# Antibody design against an HTH cro/C1-type domain-containing protein

The target, from Eubacteriales: METLKHKPYMKLKGKMKENNIIANDLAHLLNISSTAVLQKINGQSDFFLSEATKIVNEYNWKYEIFLN

The starting antibody Fv, numbered sequentially along each chain: VH: QVQLQQSGPGLVKPSGTLSLTCAVSGAANINDYEWSWVRQSPGRGLEWIGGIEYGEPPKYSPSLKSRVTMSVDQPKNQFSLHLTSVTAADTAVYYCARQEGFRQYWGQGTLVTVSS VL: DIQLTQSPSSLSVSVGDRVTITCRASQAIEALLAWYQQKPGKAPKLLLYAADRLESGVPSRFSGSGSGTDFTLTISSLQPEDFATYYCQHIGNPSFFGGGTKVEIK

Structure prediction before any mutation:
């Protein structure tokens, strides 16, 4: 069992639920798989700063959703 | 622990090409991070040269774009900088840097002097 | 392009002094600001990230504040090892840097 790189991004999950955004929506935005998105959200890997920026700009969110 | 080992010649003749390599050691895969080159000189301070991430073309400073290339050698786990047609104004300490989320970690730097 | 204006450009201070350094961005940059310490002959060392988050191993006398365009690095009680040059950075590709603040012994 692998140690997580970070705690899951619960603020990001909350924003996604509030706005009816699912992992596949982020996968399309970032041009990666839905599985890769889930791994990044849940701490098995992490978003590049460029990927976090695309999410923040697309939805007009704050970078704080990536700060635990 | 990821460590950055910079290499390359410290002296380059005018009109020549500055070539530097940043080797990534430890367990890290070079494709898992965003990378950049930054230089520092008394006259210009800290200056971003360019950056690269897996799956995207390199990005270059507009003032250097015509003379700069950057590349990744994945089998060697290396990240390289090439700056052509150098002059005395390119004399600087050159740093490679690794981005981890909101944190950036720098190599120890390589002084490159452009001189006859 | 984003311009970062640091002030002051230099300070003469004594051990024990409270030091305040400012960094002003030409446009809002949110949490994309980092602070670095650099000693002669060394690479910049990360002190703070995301404007106010302390990097591991950095003493608690260092703190950061600010949002939007105006950011501050504070050293609550200067120690002998804190004489150095300090830089702010808007992180990313491209990145933008402040001009630096040299903190010198009085």
């Amino acid at each position: 069992m692998e140690t997580l790189k970070h705690k899951p991004y619960m603020k990001l999950k909350g924003k996604m639920k509030e706005n009816n955004i699912i992992a596949n929506d982020l996968a399309h935005l970032l041009n990666i798989s839905s599985t890769a998105v889930l791994q990044k959200i849940n701490g098995q890997s992490d978003f590049f700063l460029s990927e976090a920026t695309k999410i923040v700009n697309e939805y007009n969110w704050k970078y704080e959703i990536f700060l635990n | 622990q990821v460590q950055l080992q910079q290499s390359g010649p410290g002296l380059v003749k005018p009109s020549g090409t500055l070539s530097l390599t940043c080797a990534v050691s430890g367990a890290a895969n070079i494709n898992d991070y965003e990378w950049s080159w930054v230089r520092q000189s008394p006259g210009r301070g800290l200056e971003w040269i360019g950056g690269i991430e897996y799956g995207e073309p390199p990005k270059y400073s507009p003032s250097l774009k015509s003379r700069v290339t950057m590349s990744v050698d994945q089998p060697k786990n290396q990240f390289s900088l090439h700056l052509t047609s150098v002059t005395a104004a390119d004399t600087a300490v050159y740093y490679c840097a690794r981005q981890e989320g909101f944190r950036q970690y720098w190599g120890q730097g390589t002084l490159v002097t452009v001189s006859s | 392009d984003i311009q970062l204006t640091q002030s002051p450009s230099s300070l003469s201070v004594s051990v024990g002094d409270r030091v305040t350094i400012t960094c002003r961005a030409s446009q809002a940059i949110e949490a994309l600001l980092a602070w670095y310490q650099q000693k002669p002959g060394k690479a910049p060392k990360l002190l703070l990230y995301a404007a106010d988050r302390l990097e591991s191993g950095v003493p608690s006398r260092f703190s950061g504040s600010g949002s939007g365009t105006d950011f501050t690095l504070t050293i609550s009680s200067l120690q002998p090892e804190d004489f150095a040059t300090y830089y702010c950075q808007h992180i990313g590709n491209p990145s933008f840097f402040g001009g630096g603040t040299k903190v010198e012994i009085k």

All structures and effects on binding described here come from computation, not experiment.

## Trial 1: VH Tyr33Trp and VL Arg53Thr

Q: VH Tyr33 grazes target Phe48, while VL Arg53 rests against target Leu67 and hydrogen-bonds to the Asn68 backbone. What happens with Trp and Thr in their places?

A: The modelled interaction gets weaker. Trp33 still only grazes Phe48, and Thr53 has no steady contact. Losing arginine's reach is a plausible cause, though neither change is tested alone.

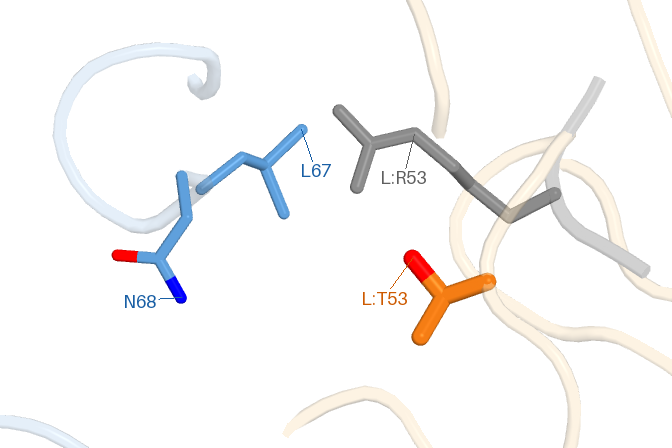
VL Arg53Thr near target Leu67 and Asn68, with the old side chain gray, the new one orange and the target's residues blue. Only one of the repeated predictions is pictured each time, with dashes for its possible hydrogen bonds; the text goes by what most predictions agree on, which may be fewer bonds.

## Trial 2: VH Asn31Glu and VH Glu34Tyr

Q: In CDR-H1, Asn31 brushes target Phe48. Glu34 lies against Phe48 and Leu49 and hydrogen-bonds to the backbone of Leu49 and Ser50. How do Glu31 and Tyr34 fare?

A: The calculation disfavors them. Both merely skim Phe48, although VH Asp32 gains a salt bridge to target Lys5. Tyrosine probably cannot replace a carboxylate that accepts backbone hydrogen bonds.

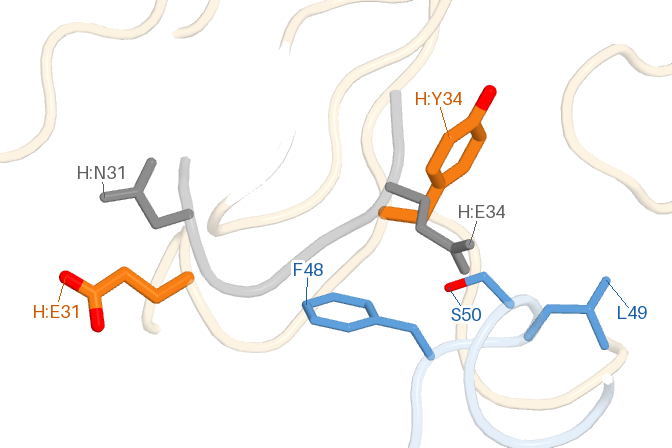
VH Glu34Tyr and Asn31Glu with target Phe48, Leu49 and Ser50.

## Trial 3: VH Phe102Pro

Q: Phe102, in CDR-H3, nestles among target Leu49, Tyr63, Phe66 and Leu67. What does proline do here?

A: It weakens the modelled interaction. Pro102 keeps only Tyr63, while VL Leu32 picks up Leu49. The small ring likely leaves this hydrophobic patch underfilled.

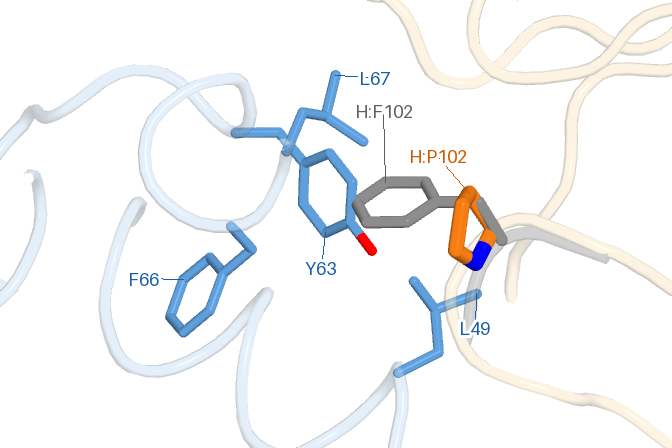
VH Phe102Pro with target Leu49, Tyr63, Phe66 and Leu67.

## Trial 4: VL Glu30Leu

Q: Glu30, in CDR-L1, leans on target Tyr63. How does leucine compare?

A: The modelled interaction becomes much weaker. Leu30 still meets Tyr63, so the contacts do not explain the drop. An acid may be better suited to the neighborhood of target Lys62.

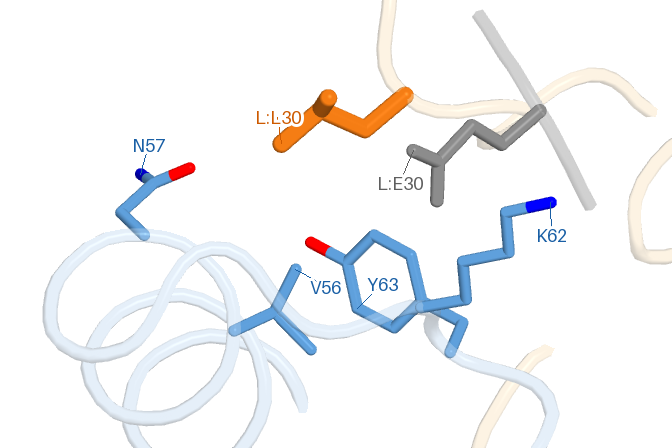
VL Glu30Leu with target Val56, Asn57, Lys62 and Tyr63.

## Trial 5: VH Tyr33Ala and VL Leu32Phe

Q: VH Tyr33 lightly touches target Phe48, and VL Leu32 sits against target Tyr63. What follows from shrinking the first to Ala and enlarging the second to Phe?

A: The pair is strongly disfavored by the calculation. Ala33 stays marginal and Phe32 reaches Leu49 as well as Tyr63, but VH Glu34 loses its bond to the Ser50 backbone. Either change might be shifting the fit.

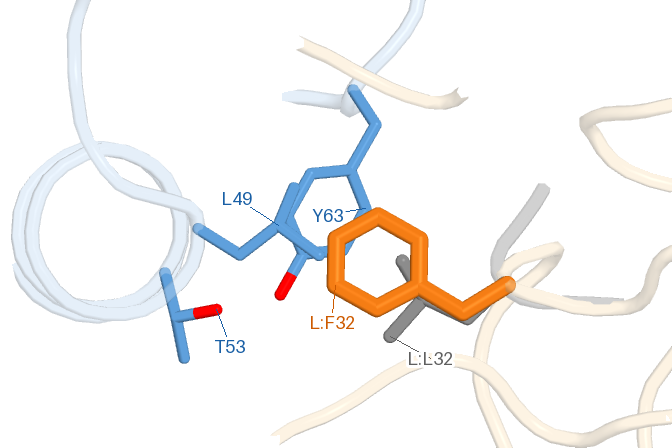
VL Leu32Phe with target Leu49, Thr53 and Tyr63.

## Trial 6: VL Glu30Pro

Q: What if Glu30, lying against target Tyr63, becomes proline?

A: The modelled interaction weakens. Pro30 keeps Tyr63, and VL Leu32 adds Leu49. As with leucine, the missing charge may matter, though the contacts do not show why proline costs less.

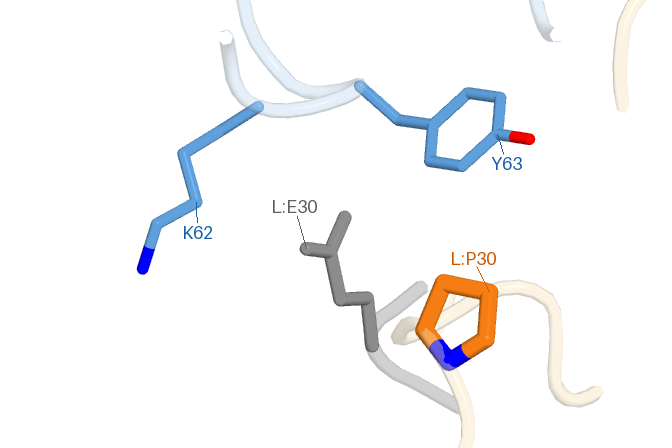
VL Glu30Pro with target Lys62 and Tyr63.

## Trial 7: VH Phe102Tyr

Q: Tyrosine adds just a hydroxyl to the ring that contacts target Leu49, Tyr63, Phe66 and Leu67. Does it matter?

A: Yes, the calculation strongly disfavors it. The model cannot place the complex reliably, so there are no contacts to interpret. Burying a polar group among greasy side chains is one possible cost.

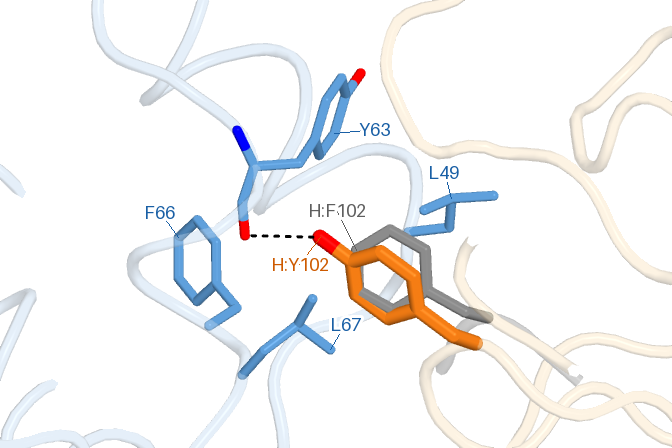
VH Phe102Tyr with target Leu49, Tyr63, Phe66 and Leu67.

## Trial 8: VH Phe102Ile and VL Leu32Arg

Q: VH Phe102 occupies the target's hydrophobic patch, and VL Leu32 shares its contact with Tyr63. How do Ile102 and Arg32 perform?

A: The modelled interaction is far weaker, and the binding geometry is again uncertain. Removing the ring or bringing a charge near the patch could each be responsible.

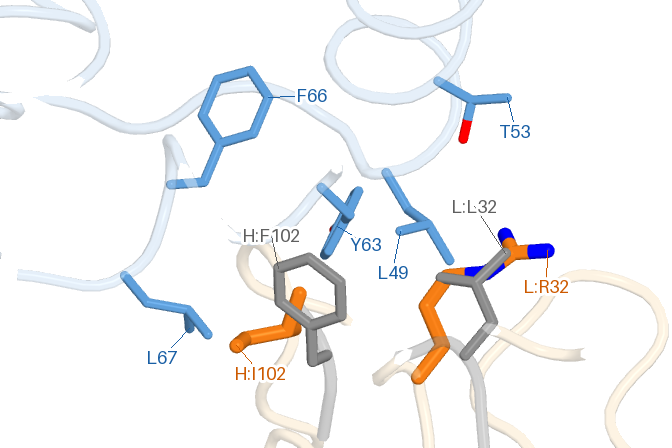
VH Phe102Ile and VL Leu32Arg with target Leu49, Thr53, Tyr63, Phe66 and Leu67.

## Trial 9: VH Tyr33Arg and VH Glu34Asp

Q: Tyr33 skims target Phe48, while Glu34 touches Phe48 and Leu49 and bonds to the Leu49 and Ser50 backbone. What comes of Arg33 with Asp34?

A: The calculation heavily disfavors the combination. Arg33 hardly meets Phe48, and Asp34 retains only a hydrogen bond to Ser50. The shorter acid probably falls short of the backbone, although Arg33 may share the blame.

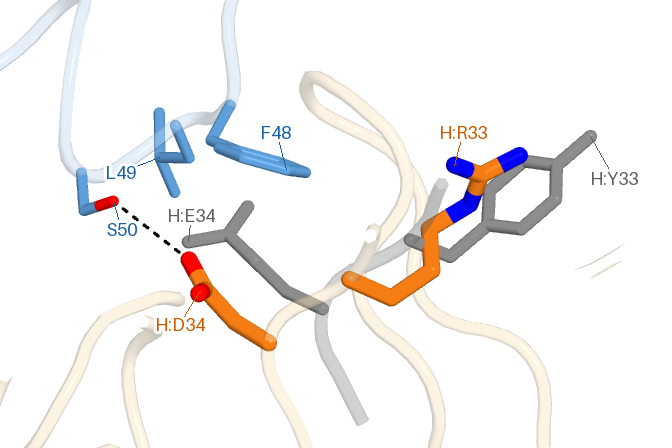
VH Glu34Asp and Tyr33Arg with target Phe48, Leu49 and Ser50.

## Trial 10: VL Ile91Val

Q: Ile91, in CDR-L3, rests against target Leu49. What is the effect of trimming it to valine?

A: The modelled interaction is essentially unchanged, and the parent stays. Val91 also reaches Leu49, suggesting that either branched side chain will serve.

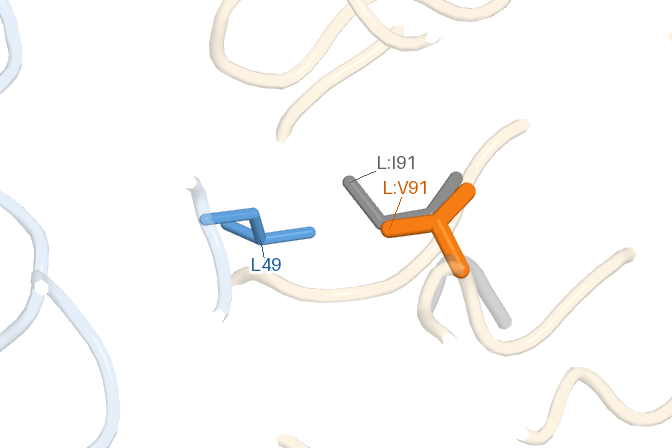
VL Ile91Val with target Leu49.

## Trial 11: VH Asp32Trp and VH Gly101Arg

Q: Asp32 brushes target Phe48, and Gly101 in CDR-H3 brushes target Leu49. What do the much larger Trp and Arg bring?

A: A far weaker modelled interaction. Trp32 grazes Lys5 and Phe48, while Arg101 meets target His6 and forms a salt bridge with Asp46. However, VH Glu34 loses its Ser50 backbone bond, VL Ile91 loses Leu49, and VL Arg53 sits near the like-charged target Lys11. The added bulk may displace the target.

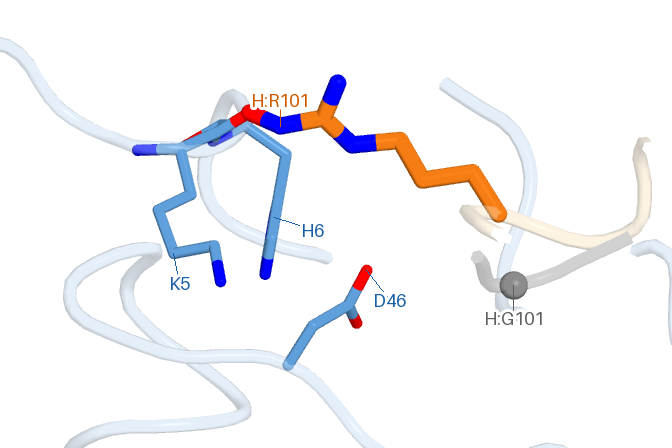
VH Gly101Arg with target Lys5, His6 and Asp46.

## Trial 12: VH Gly101Tyr and VL Leu32Val

Q: VH Gly101 scarcely reaches target Leu49, and VL Leu32 contacts target Tyr63. How does Tyr101 with Val32 turn out?

A: It is strongly disfavored by the calculation. Tyr101 hydrogen-bonds to target Tyr9 and Asp46 and presses against Leu49, Ala52 and Phe66, but Val32 has no steady contact. VH Glu34 loses Phe48 and its Ser50 backbone bond, VL Ile91 loses Leu49, and VL Arg53 nears Lys11. The new contacts seem to come at the expense of established ones.

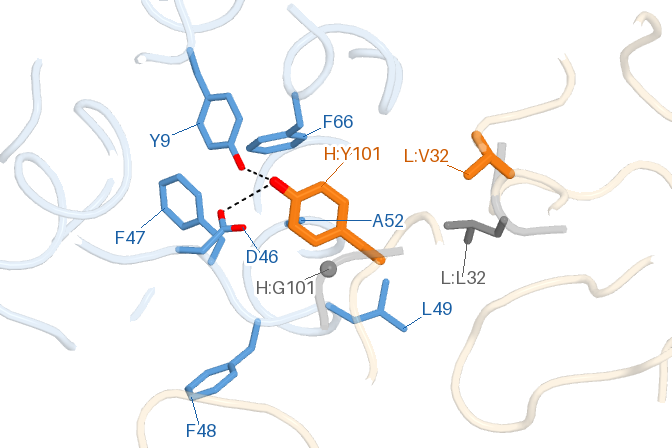
VH Gly101Tyr and VL Leu32Val with target Tyr9, Asp46, Phe47, Phe48, Leu49, Ala52 and Phe66.

## Trial 13: VH Tyr54His and VL Ala31Ile

Q: VH Tyr54, in CDR-H2, grazes target Phe48, and VL Ala31 grazes target Tyr63 and Leu67. What happens with His54 and Ile31?

A: The modelled interaction gets stronger, and this design becomes the parent. His54 remains peripheral, whereas Ile31 settles against Tyr63 and Glu64. Isoleucine plausibly fills space that alanine leaves empty, but the two changes are not separated.

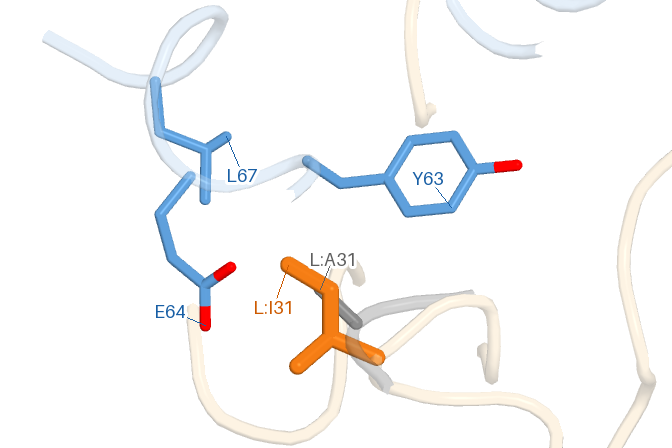
VL Ala31Ile with target Tyr63, Glu64 and Leu67.

## Trial 14: VL Arg53Lys and VL Ile91Val

Q: In this parent, Arg53 lies against target Leu67 and Ile91 against target Leu49. How do Lys and Val compare?

A: The calculation rates them about the same, so the parent is kept. Lys53 only brushes Leu67, and Val91 holds on to Leu49. Both positions appear to tolerate a close chemical relative.

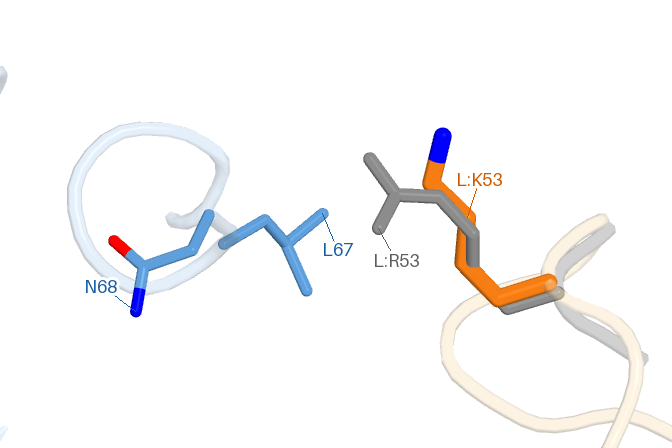
VL Arg53Lys with target Leu67 and Asn68.

## Trial 15: VL Ile31Gly and VL Arg53Gly

Q: Ile31 contacts target Tyr63 and Glu64, and Arg53 contacts Leu67. What if both become glycine?

A: The modelled interaction weakens sharply. Neither glycine holds a steady contact, and the VH contacts rearrange around target Phe48, Leu49 and Ser50. These VL side chains probably help seat the target's C-terminal end, though their individual shares are unknown.

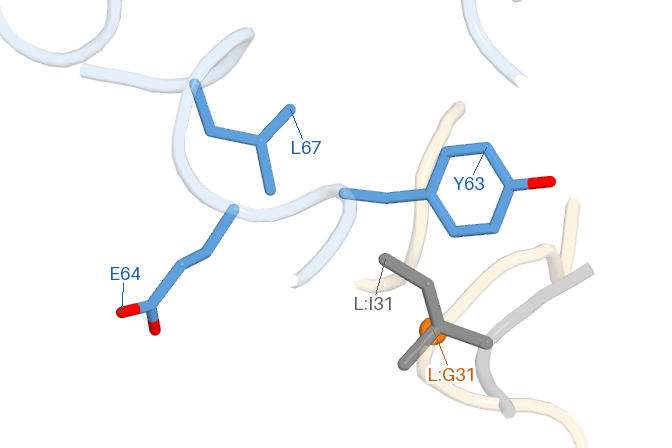
VL Ile31Gly with target Tyr63, Glu64 and Leu67.

## Trial 16: VH Gly101Ile

Q: Gly101 makes only glancing contact with target Leu49. What does isoleucine do there?

A: It is favored by the calculation and joins the parent. Ile101 fits against target Ala52 and Phe66, and VL Glu30 gains a hydrogen bond to the Tyr63 backbone. VH Glu34 and Gln99 lose their packing with Leu49, and Glu34 its Ser50 backbone bond. Filling a nonpolar gap with a compact side chain apparently outweighs those losses.

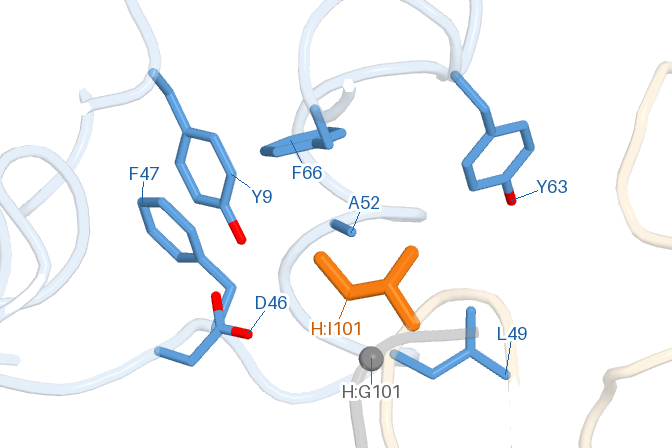
VH Gly101Ile with target Tyr9, Asp46, Phe47, Leu49, Ala52, Tyr63 and Phe66.

## Trial 17: VH Phe102Trp

Q: Phe102 now contacts target Tyr63, Phe66 and Leu67. How does tryptophan's larger ring fare?

A: The modelled interaction gets weaker. Trp102 keeps those partners and adds Glu64 and a hydrogen bond to the Phe66 backbone, while VH Ile101 gains Leu49. The contacts do not account for the decline, but the site may simply match phenylalanine's shape best.

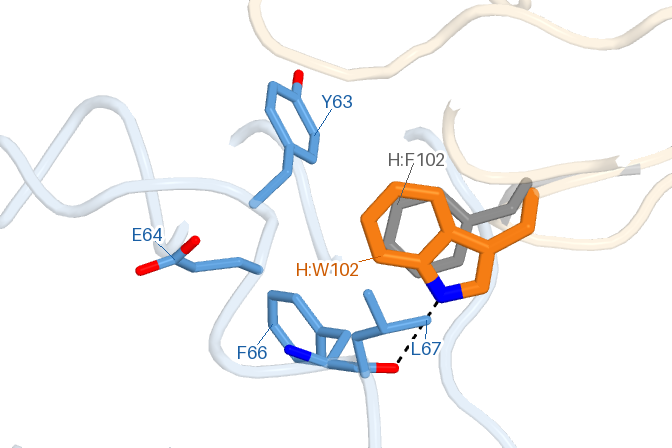
VH Phe102Trp with target Tyr63, Glu64, Phe66 and Leu67.

## Trial 18: VH Ile101Tyr

Q: Ile101 sits against target Ala52 and Phe66. What happens when it alone becomes tyrosine?

A: The calculation strongly disfavors the change. Tyr101 hydrogen-bonds to target Tyr9 and Asp46 and contacts Phe47, Leu49 and Phe66, and VH Asp32 forms a salt bridge with Lys5. The Ala52 contact disappears, as does VL Glu30's bond to the Tyr63 backbone. A long, polar-tipped side chain here probably nudges the partners out of their best fit.

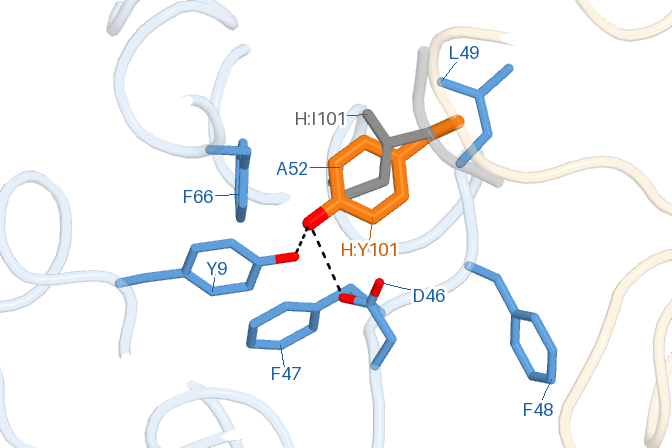
VH Ile101Tyr with target Tyr9, Asp46, Phe47, Phe48, Leu49, Ala52 and Phe66.

## The final design

The best design comes from trial 16 and carries VH Tyr54His, VH Gly101Ile and VL Ala31Ile. Its modelled interaction is much stronger than that of the starting antibody, and its interface is predicted with confidence.

Its sequence: VH: QVQLQQSGPGLVKPSGTLSLTCAVSGAANINDYEWSWVRQSPGRGLEWIGGIEHGEPPKYSPSLKSRVTMSVDQPKNQFSLHLTSVTAADTAVYYCARQEIFRQYWGQGTLVTVSS VL: DIQLTQSPSSLSVSVGDRVTITCRASQAIEILLAWYQQKPGKAPKLLLYAADRLESGVPSRFSGSGSGTDFTLTISSLQPEDFATYYCQHIGNPSFFGGGTKVEIK

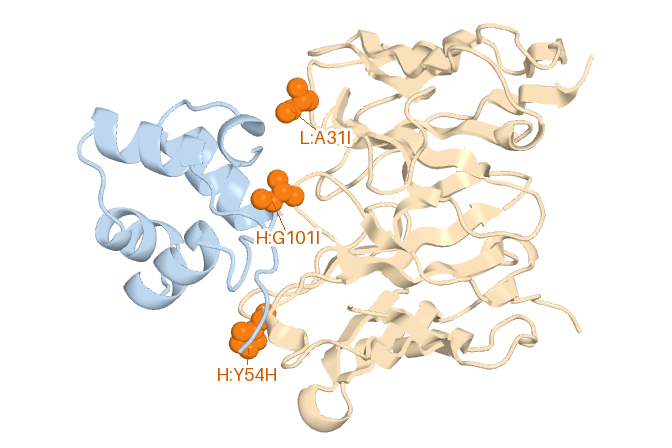
The whole final complex, with the target pale blue, the binder pale orange and the side chains that differ from the start as orange spheres.

## What this target wants from a binder

The predictions favor well-fitted hydrophobic side chains against target Ala52, Tyr63, Phe66 and Leu67. At VH 102, phenylalanine beats every alternative tried. At VH 101, isoleucine beats glycine and tyrosine. VL Ile31, Leu32 and Ala50 extend this nonpolar surface, and either Ile or Val suits VL 91.

Around that core, the predictions favor keeping the glutamates. VH Glu34 bonds to the target's Leu49 backbone, VH Glu53 to Ser50, and VL Glu30 to the Tyr63 backbone beside Lys62. VL 53 seems to suit a long side chain, Arg or Lys, near target Leu67, despite the nearby Lys11.

The calculations argue against long, polar-tipped residues at VH 101, replacing VH Phe102 or VL Glu30, and stripping both VL 31 and 53 to glycine. Extra hydrogen bonds and salt bridges are no guarantee, since several designs gain them and are still predicted to bind more weakly.